# Designing a nanobody against YlxQ

The target is the putative ribosomal protein YlxQ.

Target sequence: MNQNKYLNLIGLAFRAGKCSIGEDSILKHIRSNRAKLVLIANDVGPQTKKKLTDKCKSYNVPFAIVDDRDTLSNAIGKTHRVAIAILDAGFADKIRSLLG

Starting nanobody, numbered sequentially along the chain: QVQLVESGGGLVQPGGSLRLSCVASGFTFSPVIIQYMGWFRQAPGKEREGLSRITIDGDSYTSYSDSVKGRFTISRDNAKNTVYLQMNSLKPEDTAVYYCARADYIPRLSKDYDYWGQGTQVTVSS

Co-folded model of the target and the binder:
Amino acid sequence: MNQNKYLNLIGLAFRAGKCSIGEDSILKHIRSNRAKLVLIANDVGPQTKKKLTDKCKSYNVPFAIVDDRDTLSNAIGKTHRVAIAILDAGFADKIRSLLG
Amino acid sequence: QVQLVESGGGLVQPGGSLRLSCVASGFTFSPVIIQYMGWFRQAPGKEREGLSRITIDGDSYTSYSDSVKGRFTISRDNAKNTVYLQMNSLKPEDTAVYYCARADYIPRLSKDYDYWGQGTQVTVSS
């Protein structure tokens, strides 16, 4: 199974300006229904994990626990990022299909 | 606690079909939490082989190994907390113990699956 393609598509979404990468910004986009998919690193801290996943559940926003933070951060050319929100439905749908 | 129970194995002739079921307990399928269930098999003396994977959120996304693509179909029934493997055009090479498994994170390898069933024997023999 080719699991690295979803990381390439995250990178493309980021270059297109269709991502949010700060915790407060991600939470705002979840509450406003602008976040279409939230990707969370598998080594996220438990407090941040609970905050993000509780908010996603409350606002019916799909989320996935994915690769570690280094892998996720490298997809967008950053470091130390534990979550990325995808703000475009088209990118979100394609990324979900590649997570399958 | 999460438990997985496979059923539907047995003896079948080459070219035949079987449908395996995996009933899950200890969690329910969710429309927002993207999690995974998959089917594996292990023949004596061989490594466990991943066959198929399905996401168990509101939308179902599936993938298959080359060895079973076109012959096996994974599906799910959220109301019954059940994942299925429809196995068609069975060959003697498909003889193995078949396992279902669940992962909370995107799995790369079999070791990344957190919960496993007990397995069900499938024997394809003339």

All structures and binding outcomes here are computed predictions, not assay measurements.

## Variant 1: I34L

Checked in silico, I34L looks like a binder downgrade. In the parent, the best design so far, Ile34 of CDR1 makes a backbone hydrogen bond with target Phe63 and rests against target Phe63, Ala64 and Arg96. Leucine is equally greasy but branches farther from the backbone, and the variant has no reliable pose. Shape probably matters here, so Ile34 stays.

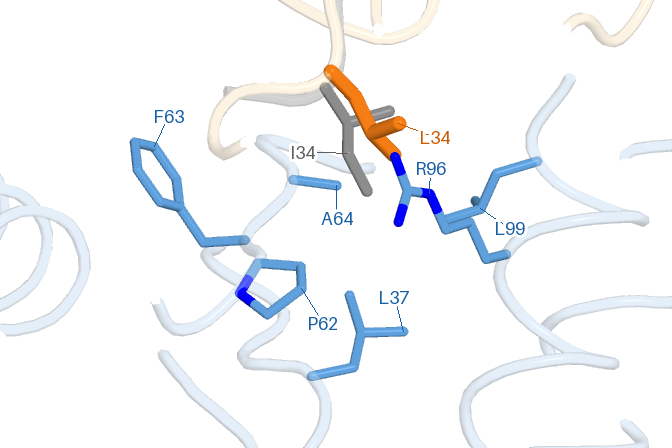
I34L near target Phe63, Ala64 and Arg96, with the old side chain gray, the new one orange and target residues blue. Here and below, any dashes link polar atoms that lie close in one sampled model; the description keeps to bonds found in a majority of the models.

## Variant 2: P107D

Versus the parent, P107D is predicted to bind worse. Pro107 in CDR3 only grazes target Gln3, yet with aspartate the binder cannot be placed confidently. Proline may be bracing the loop, or the new acid may sit badly near target Asp67. The change is dropped.

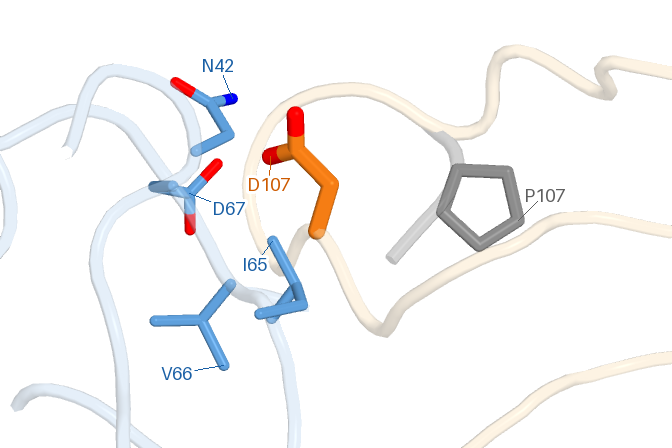
P107D laid onto the parent's pose, near target Ile65, Val66 and Asp67.

## Variant 3: V32A and D104R

The pair V32A and D104R is unfavorable for predicted binding. Val32 in CDR1 touches target Lys57, Asn60 and Val61 and pairs its backbone with target Phe63, while Asp104 in CDR3 hardly reaches target Ile65. No convincing complex emerges. Alanine offers less packing surface and arginine reverses a charge, so either could be responsible. Neither is kept.

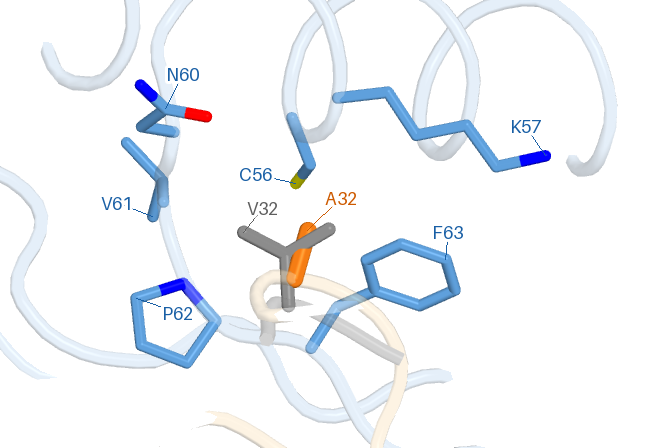
V32A beside target Lys57, Asn60, Val61 and Phe63.

## Variant 4: Y61F

The binder is changed by Y61F, with essentially no net effect on predicted binding. Tyr61 in CDR2 lies against target Arg96 and Ser97, and phenylalanine does the same. This suggests that the ring does the work and the hydroxyl is dispensable. With nothing gained, the parent keeps tyrosine.

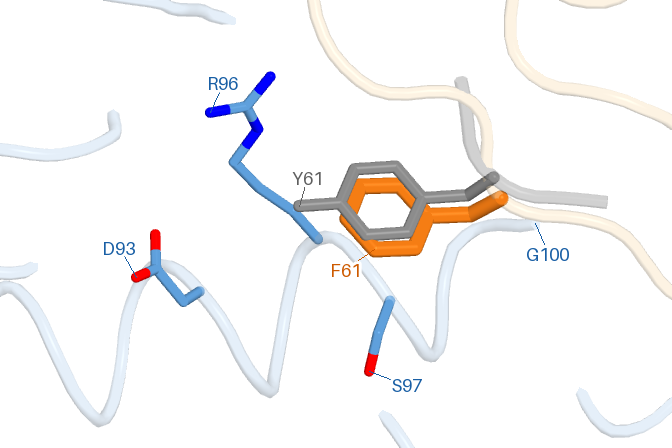
Y61F beside target Arg96 and Ser97.

## Variant 5: Y61D

What Y61D produces is weaker predicted binding. Aspartate removes the ring that covers target Arg96 and Ser97, and the pose becomes uncertain. An acid could in principle pair with that arginine, but this short side chain apparently cannot replace the aromatic surface. Tyr61 stays.

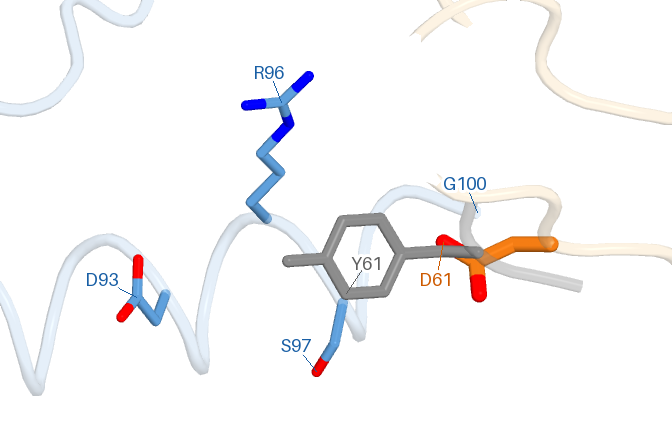
Y61D with target Asp93, Arg96 and Ser97.

## Variant 6: D59W and R108Q

Run in silico, D59W with R108Q looks like a step down. Asp59 in CDR2 forms a salt bridge with target Arg96. Arg108 in CDR3 forms one with target Asp67 and hydrogen bonds to target Gln3 and Asn4. Both replacements are neutral, and the variant finds no dependable placement. Lost charge pairing is a plausible cause, though the effects cannot be separated. Both changes are discarded.

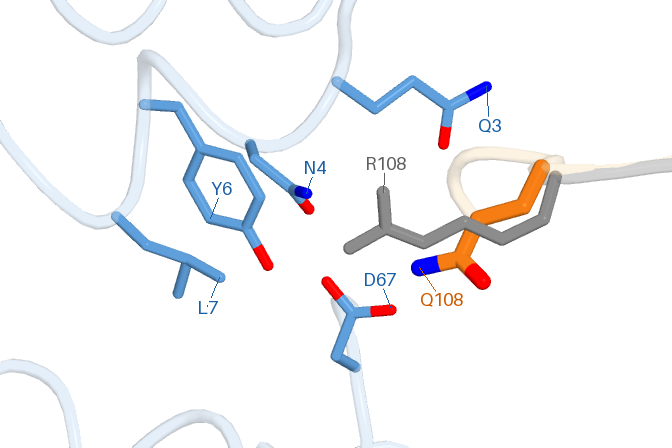
R108Q laid onto the parent's pose, near target Gln3, Asn4 and Asp67.

## Variant 7: I33R and Y105I

Against the parent, I33R with Y105I is predicted to bind better. In CDR1, Ile33 contacts target Lys57 and Phe63. Arginine keeps the Phe63 contact but brings its positive charge close to target Lys49 and Lys57. In CDR3, Tyr105 touches target Asn42 and Ile65, whereas isoleucine touches only Ile65. Elsewhere, binder Val32 picks up packing against target Phe63, and binder Arg108 loses a hydrogen bond to target Gln3.

These contacts do not readily explain the gain, since neighboring like charges normally cost something. Better hydrophobic fit around target Phe63 and Ile65 might outweigh that, but neither change can be credited alone. Both go into the new parent.

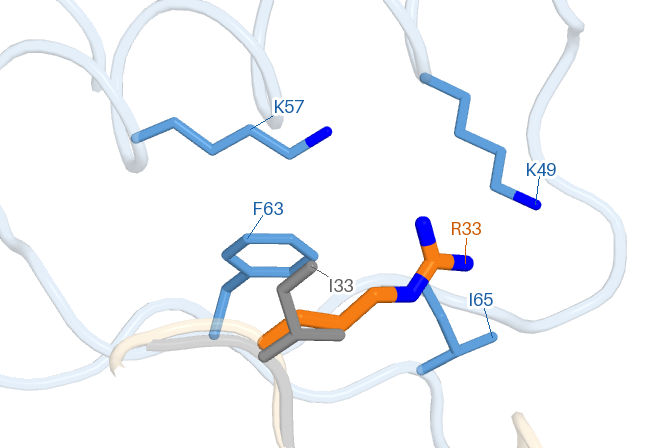
I33R among target Lys49, Lys57, Phe63 and Ile65.

## Variant 8: Y36F

Y36F is strongly favorable for predicted binding. Tyr36 in CDR1 hydrogen bonds to the backbone of target Leu99 in the starting design, but in the current parent it only brushes that residue. Phenylalanine settles against the leucine. Binder Ile34 now reaches it too, and framework Ser63 recovers a hydrogen bond to the backbone of target Gly100.

The likely reason is that removing the polar hydroxyl lets the ring sit closer to a hydrophobic side chain, which helps seat the target's C-terminal end. Y36F is carried forward.

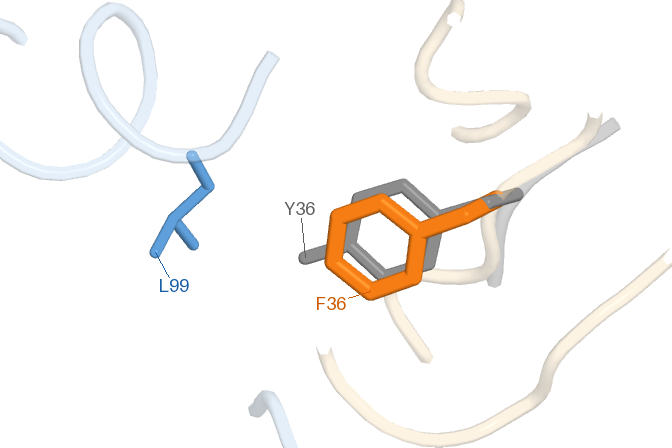
Y36F next to target Leu99.

## Variant 9: Y61D

The updated binder is changed by Y61D, and what follows for predicted binding is severe impairment. Binder Tyr61 still leans on target Arg96 and Ser97 in this parent, and aspartate again leaves no trustworthy pose. The gains elsewhere do not seem to make the ring expendable, so it stays.

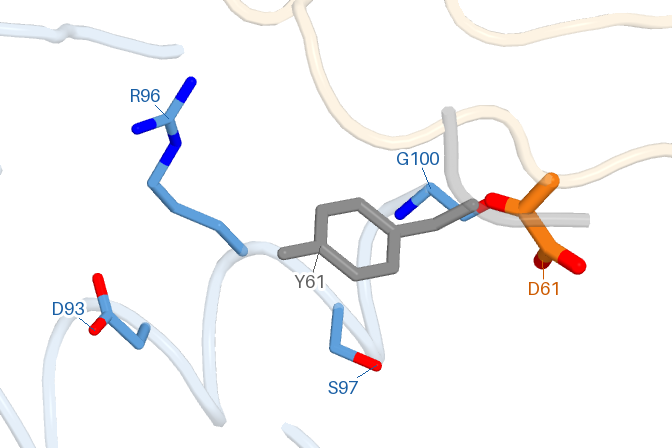
Y61D near target Asp93, Arg96, Ser97 and Gly100.

## Variant 10: R53K and I106W

What R53K and I106W produce together is much weaker modelled binding. Arg53 in CDR2 hydrogen bonds to the backbone of target Leu99 and Gly100. Ile106 in CDR3 nestles against target Tyr6 and Val66 and pairs its backbone with target Ile65. The variant does not dock convincingly. Lysine keeps the charge but lacks arginine's broad hydrogen bonding group, and tryptophan may be too bulky. Either could account for the result, and the parent stands.

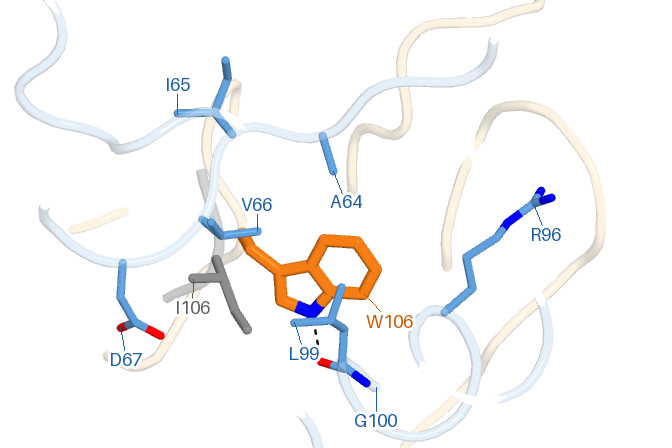
I106W near target Ile65, Val66 and Leu99.

## Variant 11: I34L and Y61W

Checked in silico, I34L with Y61W looks like a major downgrade. Binder Ile34 now lies against target Phe63, Ala64 and Leu99, and binder Tyr61 against target Arg96 and Ser97. The variant's placement is too uncertain to give new contacts. Because I34L alone hurts the starting design, this says little about tryptophan at position 61. Neither change is kept.

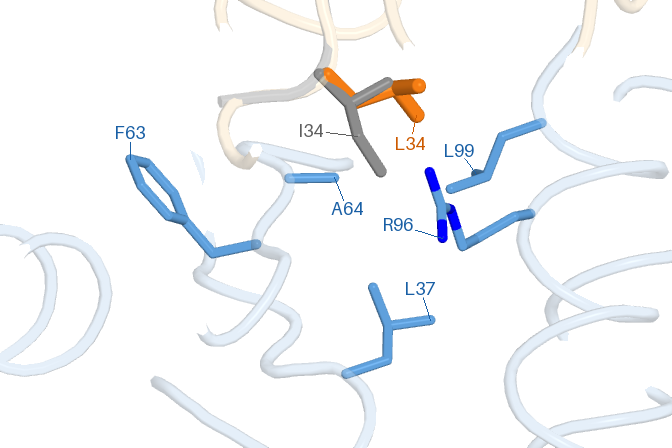
I34L beside target Phe63, Ala64 and Leu99.

## Variant 12: R108Y

Versus the parent, R108Y is expected to bind far worse. Binder Arg108 lies along target Gln3 and hydrogen bonds to its backbone, while also bonding to target Asn4 and pairing with target Asp67. Tyrosine gives no credible pose, probably because a neutral ring cannot reproduce that charged network. Arg108 remains.

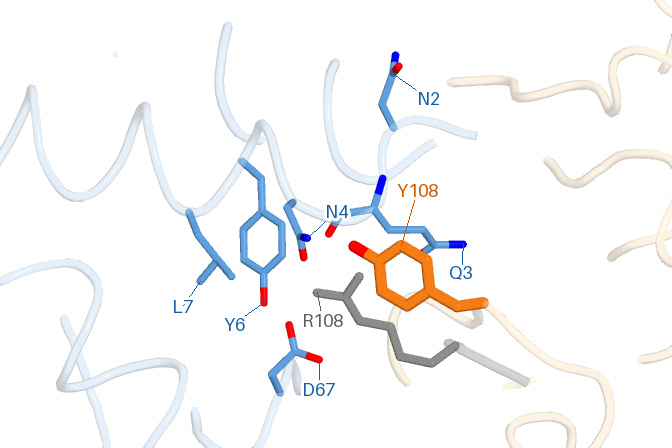
R108Y laid onto the parent's pose, near target Gln3, Asn4 and Asp67.

## Variant 13: I105L and R108Y

I105L with R108Y is strongly unfavorable for predicted binding. Along with replacing binder Arg108, it reshapes the CDR3 side chain that meets target Ile65, and the complex is again poorly defined. R108Y alone is enough for a large loss, so all we learn about leucine is that it provides no rescue. Both are dropped.

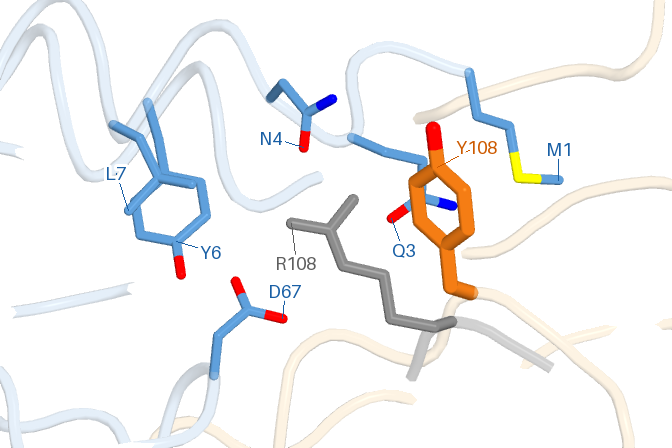
R108Y overlaid on the parent's pose, with target Gln3, Asn4, Tyr6 and Asp67.

## Variant 14: I34L

The current binder is changed by I34L alone, and predicted binding is badly impaired. This time there is a pose to inspect. Leucine keeps the backbone hydrogen bond with target Phe63 and the contacts with target Ala64 and Leu99, but loses isoleucine's packing against Phe63. Binder Ile106 gains a contact with target Leu99, which evidently does not compensate.

Isoleucine's branch next to the backbone may be what fits against target Phe63, consistent with the losses in the other I34L variants. Ile34 stays.

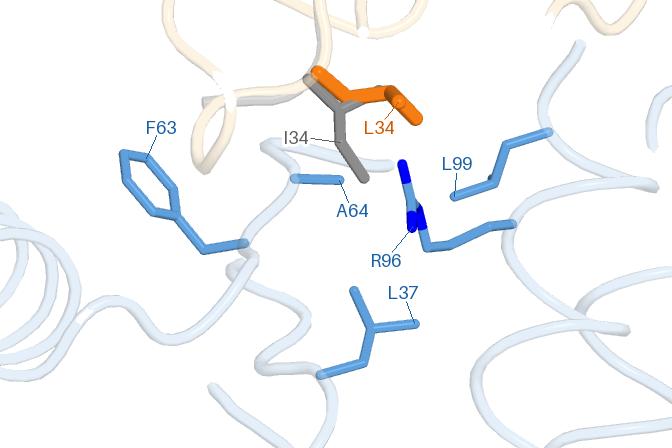
I34L with target Leu37, Phe63, Ala64 and Leu99.

## Variant 15: I56T

What I56T produces is tighter predicted binding. Neither isoleucine nor threonine at this CDR2 position makes lasting contact with the target. Elsewhere, binder Arg33 comes close to the like charge of target Lys57, and binder Ile34 loses touch with target Leu99, so the contacts do not explain the improvement. A smaller, more polar residue may simply suit the loop. I56T joins the parent.

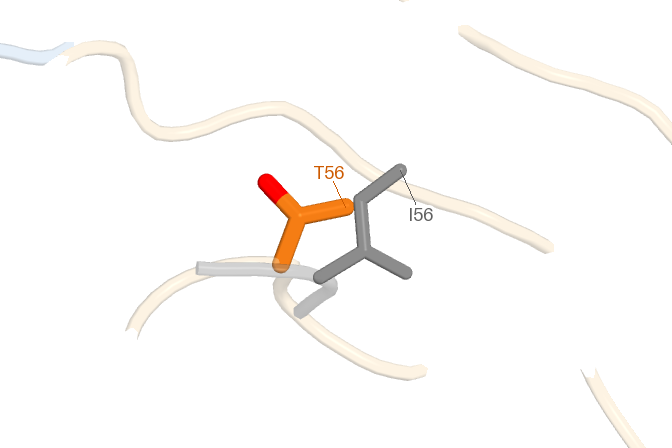
I56T, with no target residue close enough to be drawn.

## Variant 16: D57G and P107L

In silico, D57G with P107L looks like a steep downgrade. Asp57 in CDR2 rests against target Arg96 and forms a salt bridge with it, while the backbone of binder Pro107 hydrogen bonds to target Gln3. Neither replacement holds a stable contact. The pose shifts, separating binder Thr55 from target Leu99 and binder Ile106 from target Tyr6.

Adding glycine and removing proline can each loosen a loop, which may compound the lost contacts. Their shares are unknown, and neither is kept.

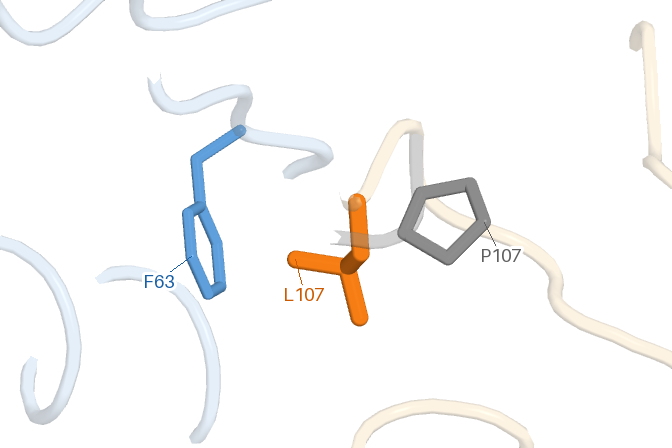
P107L near target Phe63, with the parent laid onto the variant's pose.

## Variant 17: R53T

Compared with the parent, R53T is predicted to bind far worse. Binder Arg53 touches target Gln3 and hydrogen bonds to the backbone of target Leu99 and Gly100, linking both ends of the target chain. Threonine is presumably too short for this, and no reliable complex forms in the prediction. Arg53 stays.

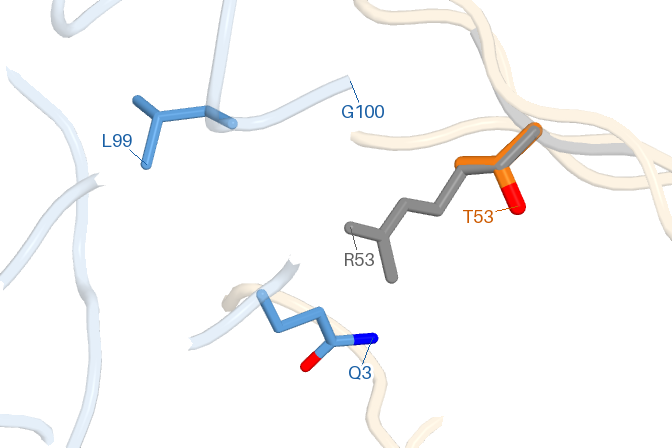
R53T laid onto the parent's pose, near target Gln3, Leu99 and Gly100.

## Variant 18: T55V

T55V is highly unfavorable for computed binding. Thr55 in CDR2 contacts target Leu99, whereas valine contacts target Gly100. Hydrogen bonds also disappear between binder Arg53 and target Leu99, binder Ser63 and target Gly100, and binder Pro107 and target Gln3. Valine is nearly the same size, with a methyl in place of the hydroxyl, so threonine's polarity may help keep this region aligned. Thr55 is retained.

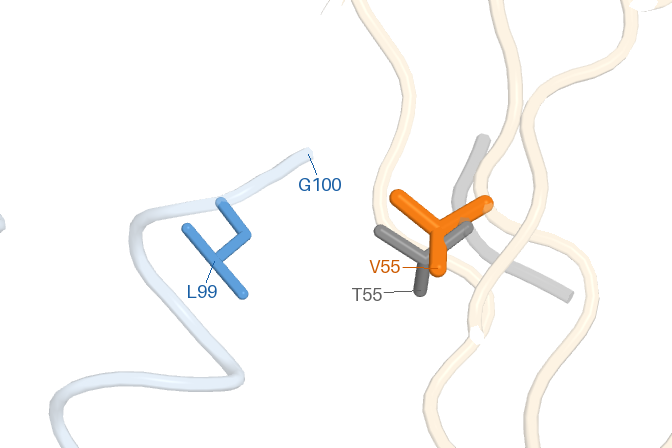
T55V beside target Leu99 and Gly100.

## Variant 19: I106T

The binder is changed by I106T, and a large loss of predicted binding follows. Binder Ile106 sits against target Tyr6 and Val66, with a backbone hydrogen bond to target Ile65. Threonine branches the same way but is smaller and polar, and the variant has no dependable pose. The site probably needs the hydrophobic surface, and the change is dropped.

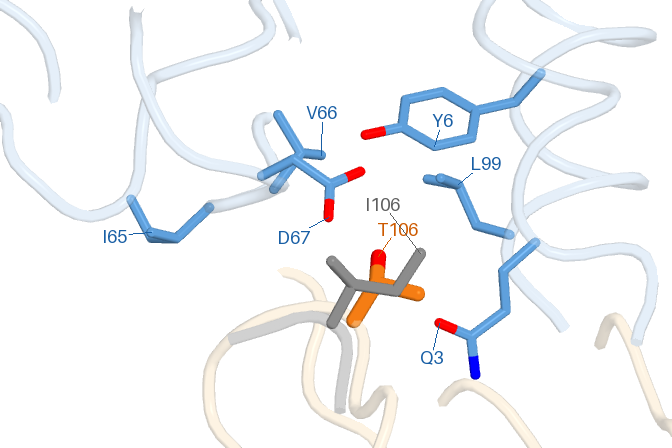
I106T laid onto the parent's pose, near target Tyr6, Ile65 and Val66.

## The final design: I33R, Y36F, I56T and Y105I

The best design is variant 15. It is predicted to bind far better than the starting nanobody, and its interface is modelled with confidence.

Final sequence: QVQLVESGGGLVQPGGSLRLSCVASGFTFSPVRIQFMGWFRQAPGKEREGLSRITTDGDSYTSYSDSVKGRFTISRDNAKNTVYLQMNSLKPEDTAVYYCARADIIPRLSKDYDYWGQGTQVTVSS

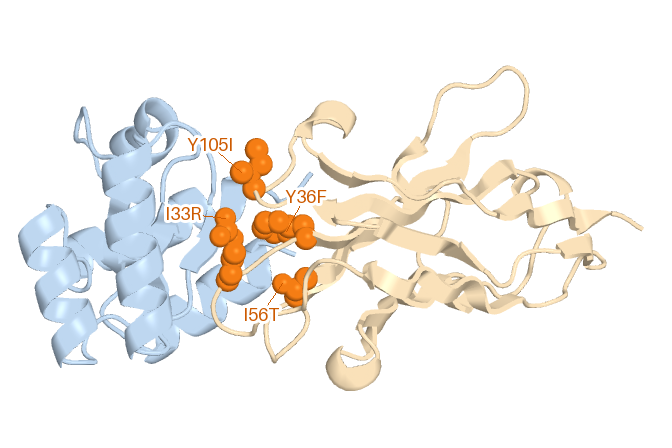
The whole final complex, with the target pale blue, the binder pale orange and the side chains that differ from the start as orange spheres.

## What YlxQ wants from a binder

The predictions favor a binder that hydrogen bonds to the target's strand at Phe63 and Ile65, using the backbones of binder Val32, Ile34 and Ile106, and covers that region with closely fitting hydrophobic side chains. Isoleucine is preferred over leucine at binder position 34 and over threonine at 106. Binder Arg33 and Ile105 are supported only as a pair.

Around the target's C-terminal helix, they favor phenylalanine at binder position 36 against target Leu99, and tyrosine or phenylalanine at 61 against target Arg96 and Ser97. Polar residues complete this patch: binder Arg53 and Ser63 bond to the target's terminal backbone, binder Thr55 meets target Leu99, and binder Asp57 pairs with target Arg96. Binder Arg108 ties target Gln3 and Asn4 to target Asp67. Outside the direct contacts, threonine is favored over isoleucine at binder position 56.

The changes to avoid on the binder, by these predictions, are an aspartate for the ring at 61, a short threonine at 53, a neutral tyrosine at 108, and an aspartate for the proline at 107. Swaps that look conservative also deserve caution, since I34L and T55V each carry a large predicted cost.